User: A loop isoleucine, flanked by a lysine and a tyrosine, marks a site on IspD, the 2-C-methyl-D-erythritol 4-phosphate cytidylyltransferase of Wigglesworthia glossinidia brevipalpis. What makes an antibody Fv suit this site?

The target is: MINHPEIIVIFPAAGIGKRMGYKYPKQYIKIKNKTILEHSISLFIDKIYVKKILIAINKKDYWFNKLSILKNKKINIVIGGKSRTESVISALKFVSKVDWVLVHDAVRPCLHKNDLNKLLKVINISPFGAILAAPIYDTVKKSYGNFISHTIKRNKLWRALTPQLFNLKILINCLKIITSKGEIITDESSALEKCGYKLNLVHGRSDNIKITYPEDLNFANFFINNIKE

The starting design is: VH: QVQLVQSGAEVKKPGSSVKVSCKASGGQFSDYAMHWVRQAPGQGLEWIGWIMPLFGIAQYNQKFKDKATITADESTNTAYMELSSLRSEDTAVYYCARMSYRGSQYLFDYWGQGTLVTVSS VL: DIQMTQSPSTLSASVGDRVTITCSASSSISNMHWYQQKPGKAPKLLIYAASSLESGVPARFSGSGSGTEFTLTISSLQPDDFATYYCQQHNSHPYTFGQGTKVEVK

The two are predicted to dock like this:
Amino acid sequence: MINHPEIIVIFPAAGIGKRMGYKYPKQYIKIKNKTILEHSISLFIDKIYVKKILIAINKKDYWFNKLSILKNKKINIVIGGKSRTESVISALKFVSKVDWVLVHDAVRPCLHKNDLNKLLKVINISPFGAILAAPIYDTVKKSYGNFISHTIKRNKLWRALTPQLFNLKILINCLKIITSKGEIITDESSALEKCGYKLNLVHGRSDNIKITYPEDLNFANFFINNIKE
Amino acid sequence: QVQLVQSGAEVKKPGSSVKVSCKASGGQFSDYAMHWVRQAPGQGLEWIGWIMPLFGIAQYNQKFKDKATITADESTNTAYMELSSLRSEDTAVYYCARMSYRGSQYLFDYWGQGTLVTVSS
Amino acid sequence: DIQMTQSPSTLSASVGDRVTITCSASSSISNMHWYQQKPGKAPKLLIYAASSLESGVPARFSGSGSGTEFTLTISSLQPDDFATYYCQQHNSHPYTFGQGTKVEVK
């Protein structure tokens, strides 16, 4: 048995892409001959501290089995649920013997190694965890129907990115509490916030984009070229 | 290309200490673990311990936990091993070795050239 | 601790000979490697995961075995192959090496 720090990475990837109108899940669109999913995983595969990578897929996923990345023994599949939260919970059932987990979006293929390293160093200073985040540059407006209600002051506002780093036991407990109350969350850090835990913000790069719209593919293609640095 | 360059040979008196350095180039220092291995004259290889520079965490073979102190400096891509309370039986060549993950196993893919530490009165 | 025992300790051979070195582990392991060391030089990874050749290693080298018994074979010994060979377990702390097998000119 190898005695060194070990981290498990969870990729919720059970979405079917209805929001974008595609025939198949957007994580399987190819950029430079690799799927977006494969690009999103690639930074973690060869890290000495990554014990296992858990990918939560849709039970009717017909595309994952064609990926060469399945040959890597760190890659493990779990069947996800109808929501992001259920998919993460499903993956957490297979996590043991580590203190820390990372949760990373399946459609963020542009993560830089330096951002990941900054996030992971929080292990030395926090018992709870942290997220990557980037400042908001544009003026933020609150709406009232189709009209502007008012401008929200953007200083101290951040866009939440992934990966997000969590203490394993705390994440499991917070997700159990939140789901037992029927509360809806948009990311895993929200569960810890609602349970009163103080998470660190780690300033990440703005080019760590989540592929959401078709035009994001062009940006991702450009940014992937720059990751090798 | 990955290269590990160690500090030069040292001659030390019993009871003193020595600090051996291992500078990495051509790779991502924080992505790997750095191990230390010794080889006494005419003898085989003996594992001392390791550090993960990203986390600053070192672990030791129990035999060496009171003898060796392993540290790393990410800003210079350098790992260090300090040996304390030197005795003549500490005379050996000390190697650094980089640990990587390949073929679903951990292994030492690159080694430094070795540093001879001679302890004599 | 997992002890690694190599046999033989010294082997005299001629160029062209088939050379076999064995390594026994004191308990079952799945994470073991072979290293080559020439005089005055650092060890060099030769075979990892018992049977996978490291990049740049000639095809005359092969490894086999599992559990507690492992074998390194050189199918036709070359002048460059006179060296000391170590097996190593990377299964649990402390990581341990075999005592070495010196392959020398007959």
């Amino acid at each position: 048995m190898i005695n060194h720090p070990e981290i498990i990475v969870i990729f919720p990837a059970a979405g079917i892409g209805k929001r974008m109108g595609y025939k198949y899940p957007k994580q399987y669109i190819k950029i430079k001959n690799k799927t977006i999913l494969e690009h999103s995983i690639s930074l973690f595969i060869d890290k000495i501290y990554v014990k296992k990578i858990l990918i939560a897929i849709n039970k009717k996923d017909y595309w994952f089995n064609k990926l060469s990345i399945l040959k890597n023994k760190k890659i493990n599949i779990v069947i996800g649920g109808k929501s992001r939260t259920e998919s993460v919970i499903s993956a957490l059932k297979f996590v043991s013997k580590v203190d820390w987990v990372l949760v990373h979006d399946a459609v963020r293929p542009c993560l830089h190694k330096n951002d990941l390293n900054k996030l992971l160093k929080v292990i030395n200073i926090s018992p709870f965890g942290a997220i990557l985040a980037a400042p908001i540059y544009d003026t933020v407006k609150k709406s009232y129907g189709n009209f502007i209600s008012h401008t929200i002051k953007r200083n101290k506002l951040w866009r939440a990115l992934t990966p997000q780093l969590f203490n394993l036991k705390i994440l499991i407990n917070c997700l159990k509490i939140i789901t037992s109350k029927g509360e809806i969350i948009t990311d895993e850090s929200s569960a810890l916030e609602k349970c009163g835990y103080k998470l660190n913000l780690v300033h990440g790069r703005s080019d760590n984009i989540k592929i959401t719209y078709p035009e994001d593919l062009n940006f991702a293609n450009f940014f992937i070229n720059n990751i090798k640095e | 290309q990955v290269q590990l360059v160690q500090s030069g040979a040292e001659v030390k008196k019993p009871g003193s200490s020595v600090k051996v350095s291992c500078k990495a180039s051509g790779g991502q220092f924080s992505d790997y673990a750095m191990h230390w291995v010794r080889q006494a004259p005419g003898q085989g290889l003996e594992w001392i311990g390791w550090i993960m520079p990203l986390f600053g965490i070192a672990q030791y073979n129990q035999k060496f936990k009171d003898k060796a102190t392993i540290t790393a400096d990410e800003s210079t891509n350098t790992a260090y091993m300090e040996l304390s309370s030197l005795r003549s039986e500490d005379t050996a060549v000390y190697y650094c070795a980089r640990m990587s993950y390949r073929g679903s196993q951990y292994l030492f893919d690159y080694w430094g050239q070795g540093t001879l530490v001679t302890v004599s009165s | 601790d997992i002890q690694m025992t190599q046999s033989p300790s010294t082997l005299s051979a001629s160029v062209g000979d088939r050379v076999t070195i064995t390594c026994s582990a004191s308990s079952s392991i799945s994470n073991m490697h072979w290293y080559q060391q020439k005089p005055g030089k650092a060890p060099k990874l030769l075979i990892y995961a018992a049977s996978s050749l490291e990049s740049g290693v000639p095809a005359r080298f092969s490894g086999s075995g599992s559990g507690t018994e492992f074998t390194l074979t050189i199918s036709s010994l070359q002048p460059d192959d006179f060296a000391t060979y170590y097996c190593q377990q990377h299964n649990s702390h402390p990581y341990t090496f075999g005592q070495g097998t010196k392959v020398e000119v007959k």

Reply: Every structure and outcome here is inferred from computational prediction, with nothing measured. H: and L: mark the antibody's heavy and light chains, and target residues have no prefix. Numbering is sequential along each chain.

User: What does the first trial, H:Q28W/H:Y106S, do?

Reply: Predicted affinity is about unchanged. The starting design has no reliable placement on the target, so there are no old contacts to compare. H:W28 in CDR-H1 only grazes K113, and H:S106 in CDR-H3 finds no lasting partner. Neither mutation is kept.

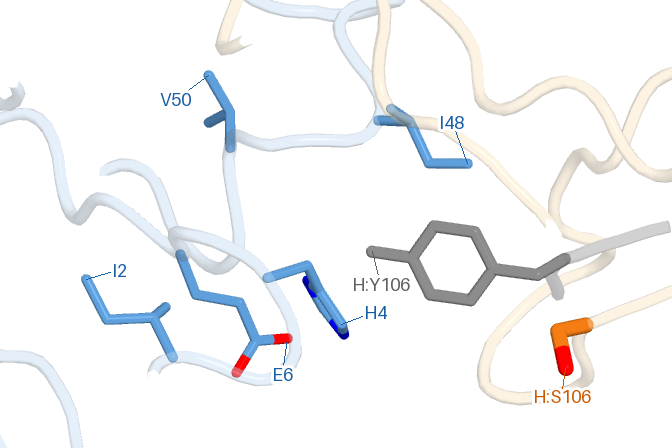
H:Y106S is shown near I2, H4 and I48, with the old side chain gray, the new one orange and target residues blue. These views use one predicted model apiece and draw its polar contacts as dashes; some don't hold up in repeat predictions, and the text doesn't count them.

User: What about H:F55L in CDR-H2?

Reply: It is predicted to be tolerated, without a gain. With the smaller leucine, this position makes a backbone hydrogen bond to N124, but the start remains the best design so far.

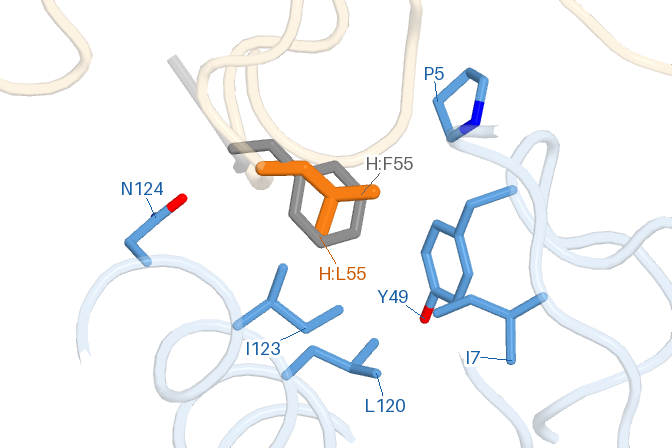
H:F55L is shown with P5, Y49, L120 and N124.

User: And H:I57Y, in the same loop?

Reply: The design is about as likely to bind, by the model. Its placement is uncertain with either isoleucine or tyrosine, so contacts explain nothing here. H:I57 stays.

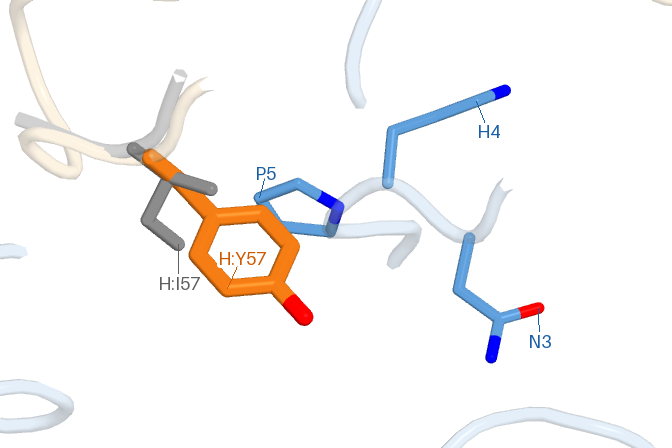
H:I57Y is shown beside N3, H4 and P5.

User: How does H:Q105E/L:H93Y fare?

Reply: It gives a slight predicted gain and becomes the best design so far. The antibody now has a discernible placement, yet neither the glutamate in CDR-H3 nor the tyrosine in CDR-L3 touches the target consistently. Added negative charge might suit this lysine-rich site, but the contacts do not explain the gain, and neither mutation can take sole credit.

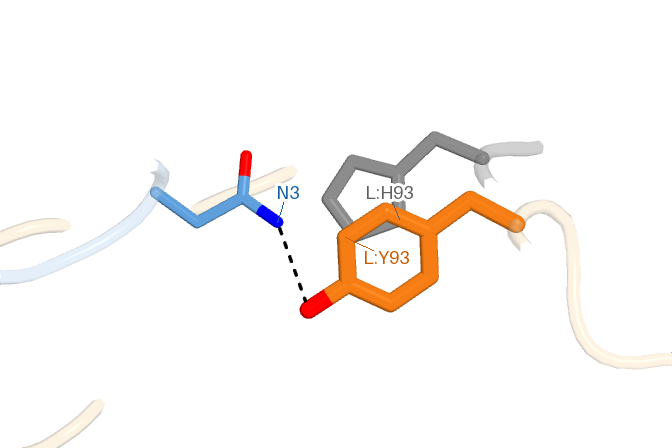
L:H93Y is shown near N3.

User: On that background, what does H:M52F do?

Reply: It is predicted to bind worse and is dropped. H:M52 in CDR-H2 lies against I48 and Y49, whereas phenylalanine leaves the antibody without a dependable placement. A rigid ring may not fit where the flexible methionine does.

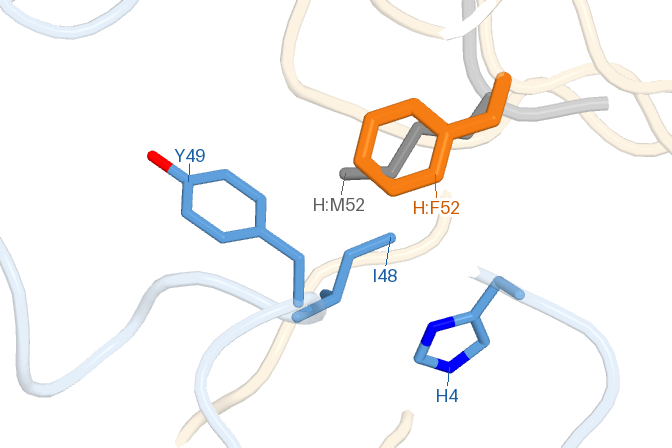
H:M52F is shown with H4, I48 and Y49.

User: What happens with H:Y106H?

Reply: Predicted affinity is lower, so the tyrosine stays. H:Y106 rests on I48 and hydrogen-bonds to its backbone, while with histidine the docking becomes uncertain. The shorter, more polar side chain probably cannot offer the same reach and hydrophobic cover.

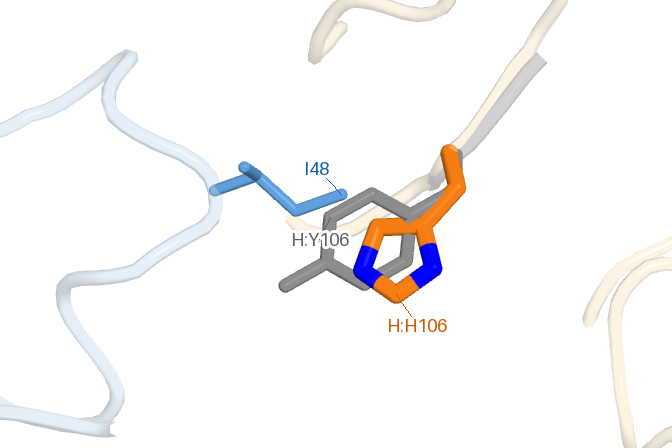
H:Y106H is shown next to I48.

User: What about H:M52I?

Reply: It is predicted to bind better and is carried forward. Methionine contacts I48 and Y49, whereas isoleucine settles against H4 and I48. Since phenylalanine does poorly here, shape seems to matter beyond hydrophobicity: a compact, branched side chain may fill the space with less flexibility to lose.

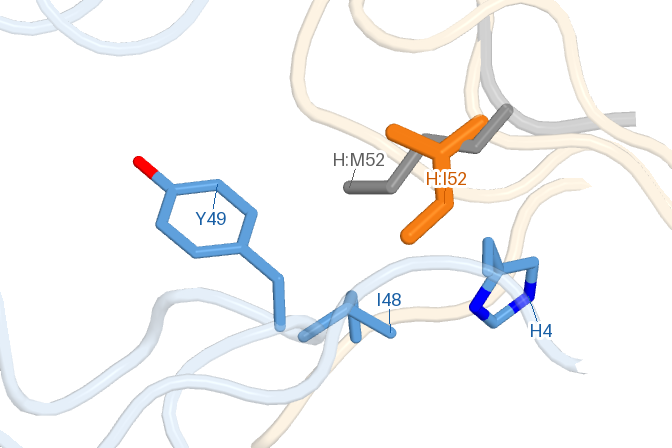
H:M52I is shown among H4, I48 and Y49.

User: How does the CDR-H2 pair H:W50I/H:I57Y compare?

Reply: Predicted affinity hardly moves, and the pair is not kept. H:W50 covers H4 and I48, but isoleucine only brushes H4. Meanwhile, H:I57 merely skims I2, H4 and P5, whereas tyrosine presses on I2, N3 and H4 and hydrogen-bonds to the backbone of I2 and N3. L:Y93 also gains packing and a hydrogen bond with H4. Gains and losses may cancel.

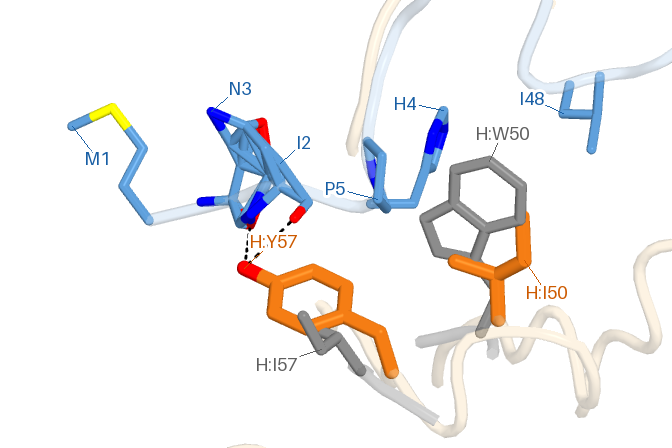
H:W50I/H:I57Y is shown with M1 through P5 and I48.

User: And H:A33T/H:E105D?

Reply: The pair is predicted to be tolerated, leaving the best design so far unchanged. In CDR-H1, threonine leans on I48, which alanine scarcely reaches. Aspartate, one carbon shorter than glutamate, loses the salt bridge that H:E105 now makes with K73. Elsewhere, packing appears at N117, K47 and M1, while H:I52 leaves H4 and H:Y101 leaves K74, suggesting an even trade.

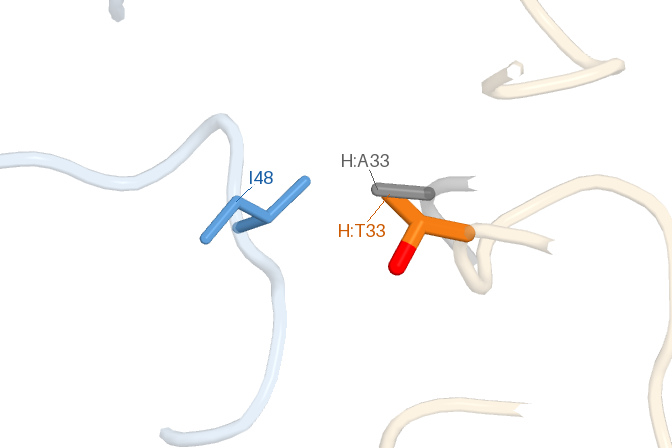
H:A33T is shown beside I48.

User: What does L:N31Y do in CDR-L1?

Reply: It is predicted to bind about equally well and is set aside. Asparagine has no stable target contact, and even the larger tyrosine only grazes K73, so this position seems peripheral.

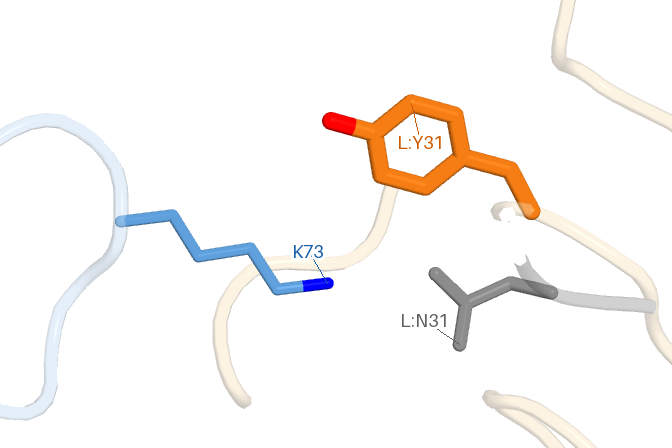
L:N31Y is shown near K73.

User: What about H:W50Y/H:M99Q?

Reply: It brings a large predicted gain and becomes the best design so far. H:Y50 keeps tryptophan's packing on H4 and I48 and adds a hydrogen bond to H4. In CDR-H3, H:M99 lies against I48, which glutamine hardly touches. H:L54 also gains contact with Y49. A ring bearing a hydroxyl plausibly suits a histidine beside a hydrophobic residue, but no trial separates the two mutations.

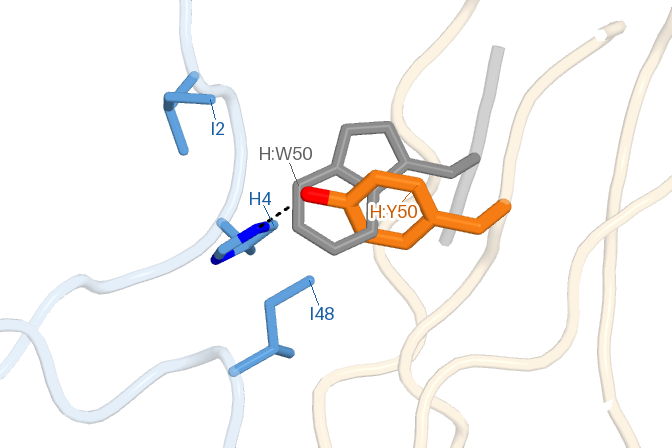
H:W50Y is shown with I2, H4 and I48.

User: How does H:Q59N/H:Y106W fare?

Reply: The design is less likely to bind, by the model, and neither mutation is kept. In CDR-H2, H:Q59 hydrogen-bonds to the backbone of M1 and N3, and the shorter asparagine keeps only the N3 bond. H:W106 spreads over D46, K47 and I48 but lacks tyrosine's hydrogen bonds to K74 and the K47 backbone. These losses may outweigh the new contacts that H:D31 and H:Y32 make with K113, though either mutation could be responsible.

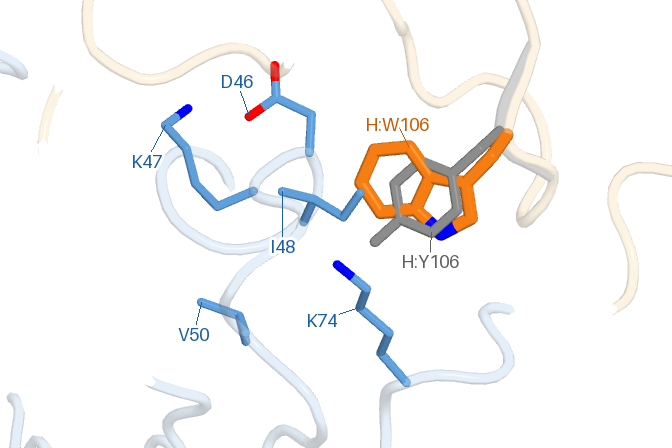
H:Y106W is shown with D46, K47, I48 and K74.

User: What happens with H:L54Y?

Reply: It is predicted to be severely damaging and is discarded. H:L54 in CDR-H2 nestles between Y49 and the helical residues N117, L120 and K121. With tyrosine, no convincing placement remains, suggesting that this hollow cannot take a longer ring with a polar tip.

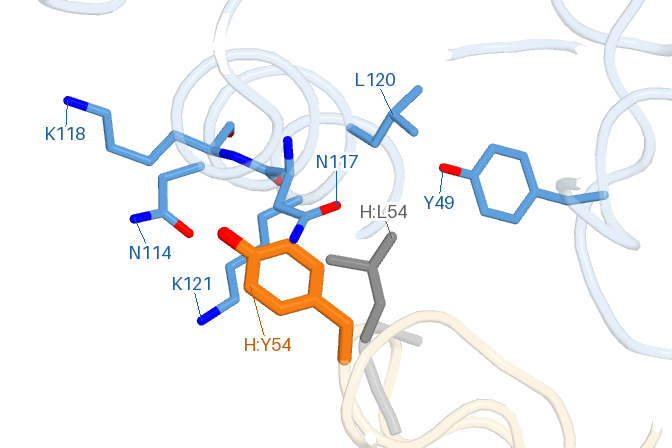
H:L54Y is shown with Y49, N117, L120 and K121.

User: And H:A58N, further along that loop?

Reply: Predicted affinity is far lower, so alanine stays. H:A58 makes a backbone hydrogen bond to N3, which asparagine only brushes. H:Y32 also loses D46 and H:A33 loses I48, while new contacts form at K47, Y49 and the N3 backbone. The larger side chain may shift the loop and with it the wider interface, although the contacts do not show how.

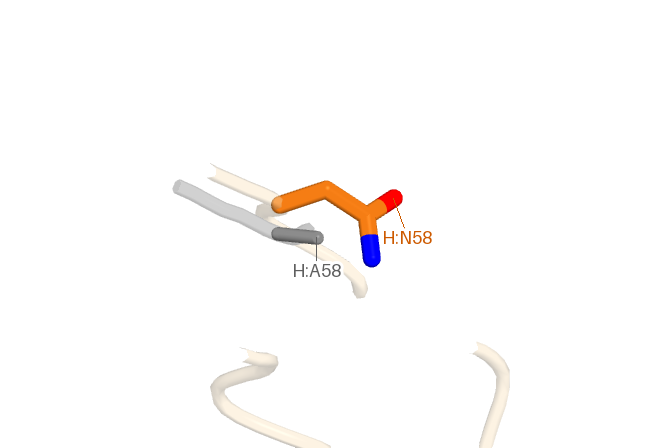
H:A58N is shown with no target residue close enough to draw.

User: Which design is best overall?

Reply: The one carrying H:W50Y/H:M52I/H:M99Q/H:Q105E/L:H93Y. It is predicted to bind far better than the start, with a confidently modelled interface.

Its sequence is: VH: QVQLVQSGAEVKKPGSSVKVSCKASGGQFSDYAMHWVRQAPGQGLEWIGYIIPLFGIAQYNQKFKDKATITADESTNTAYMELSSLRSEDTAVYYCARQSYRGSEYLFDYWGQGTLVTVSS VL: DIQMTQSPSTLSASVGDRVTITCSASSSISNMHWYQQKPGKAPKLLIYAASSLESGVPARFSGSGSGTEFTLTISSLQPDDFATYYCQQHNSYPYTFGQGTKVEVK

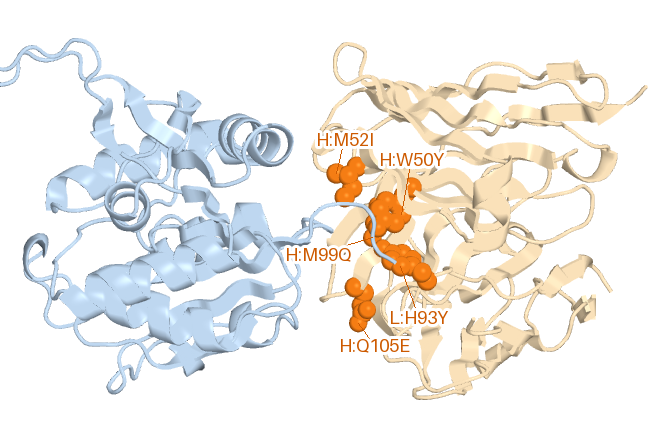
The whole complex shows the target in pale blue and the binder in pale orange, with side chains that differ from the start as orange spheres.

User: What does this target want from a binder?

Reply: The predictions favor a close heavy-chain fit around I48, Y49 and H4. That means compact, branched hydrophobic side chains at H:I52 and H:L54, and tyrosines that both pack and hydrogen-bond at H:Y106 and H:Y50, the latter assessed only together with H:Q99. Small H:A58 and long, polar H:Q59 hold the target's N-terminal stretch.

Around this core, H:F55 covers P5, Y49 and L120, while H:Y32 and H:Y101 hydrogen-bond to D46 and N72. The acidic H:D31, H:E105 and framework H:E74 pair with K47, K73 and K121 respectively, though no trial isolates those salt bridges.

The predictions argue against aromatic bulk in place of H:I52 or H:L54, asparagine in place of H:A58, and mutations that give up the hydrogen bonds of H:Q59 and H:Y106.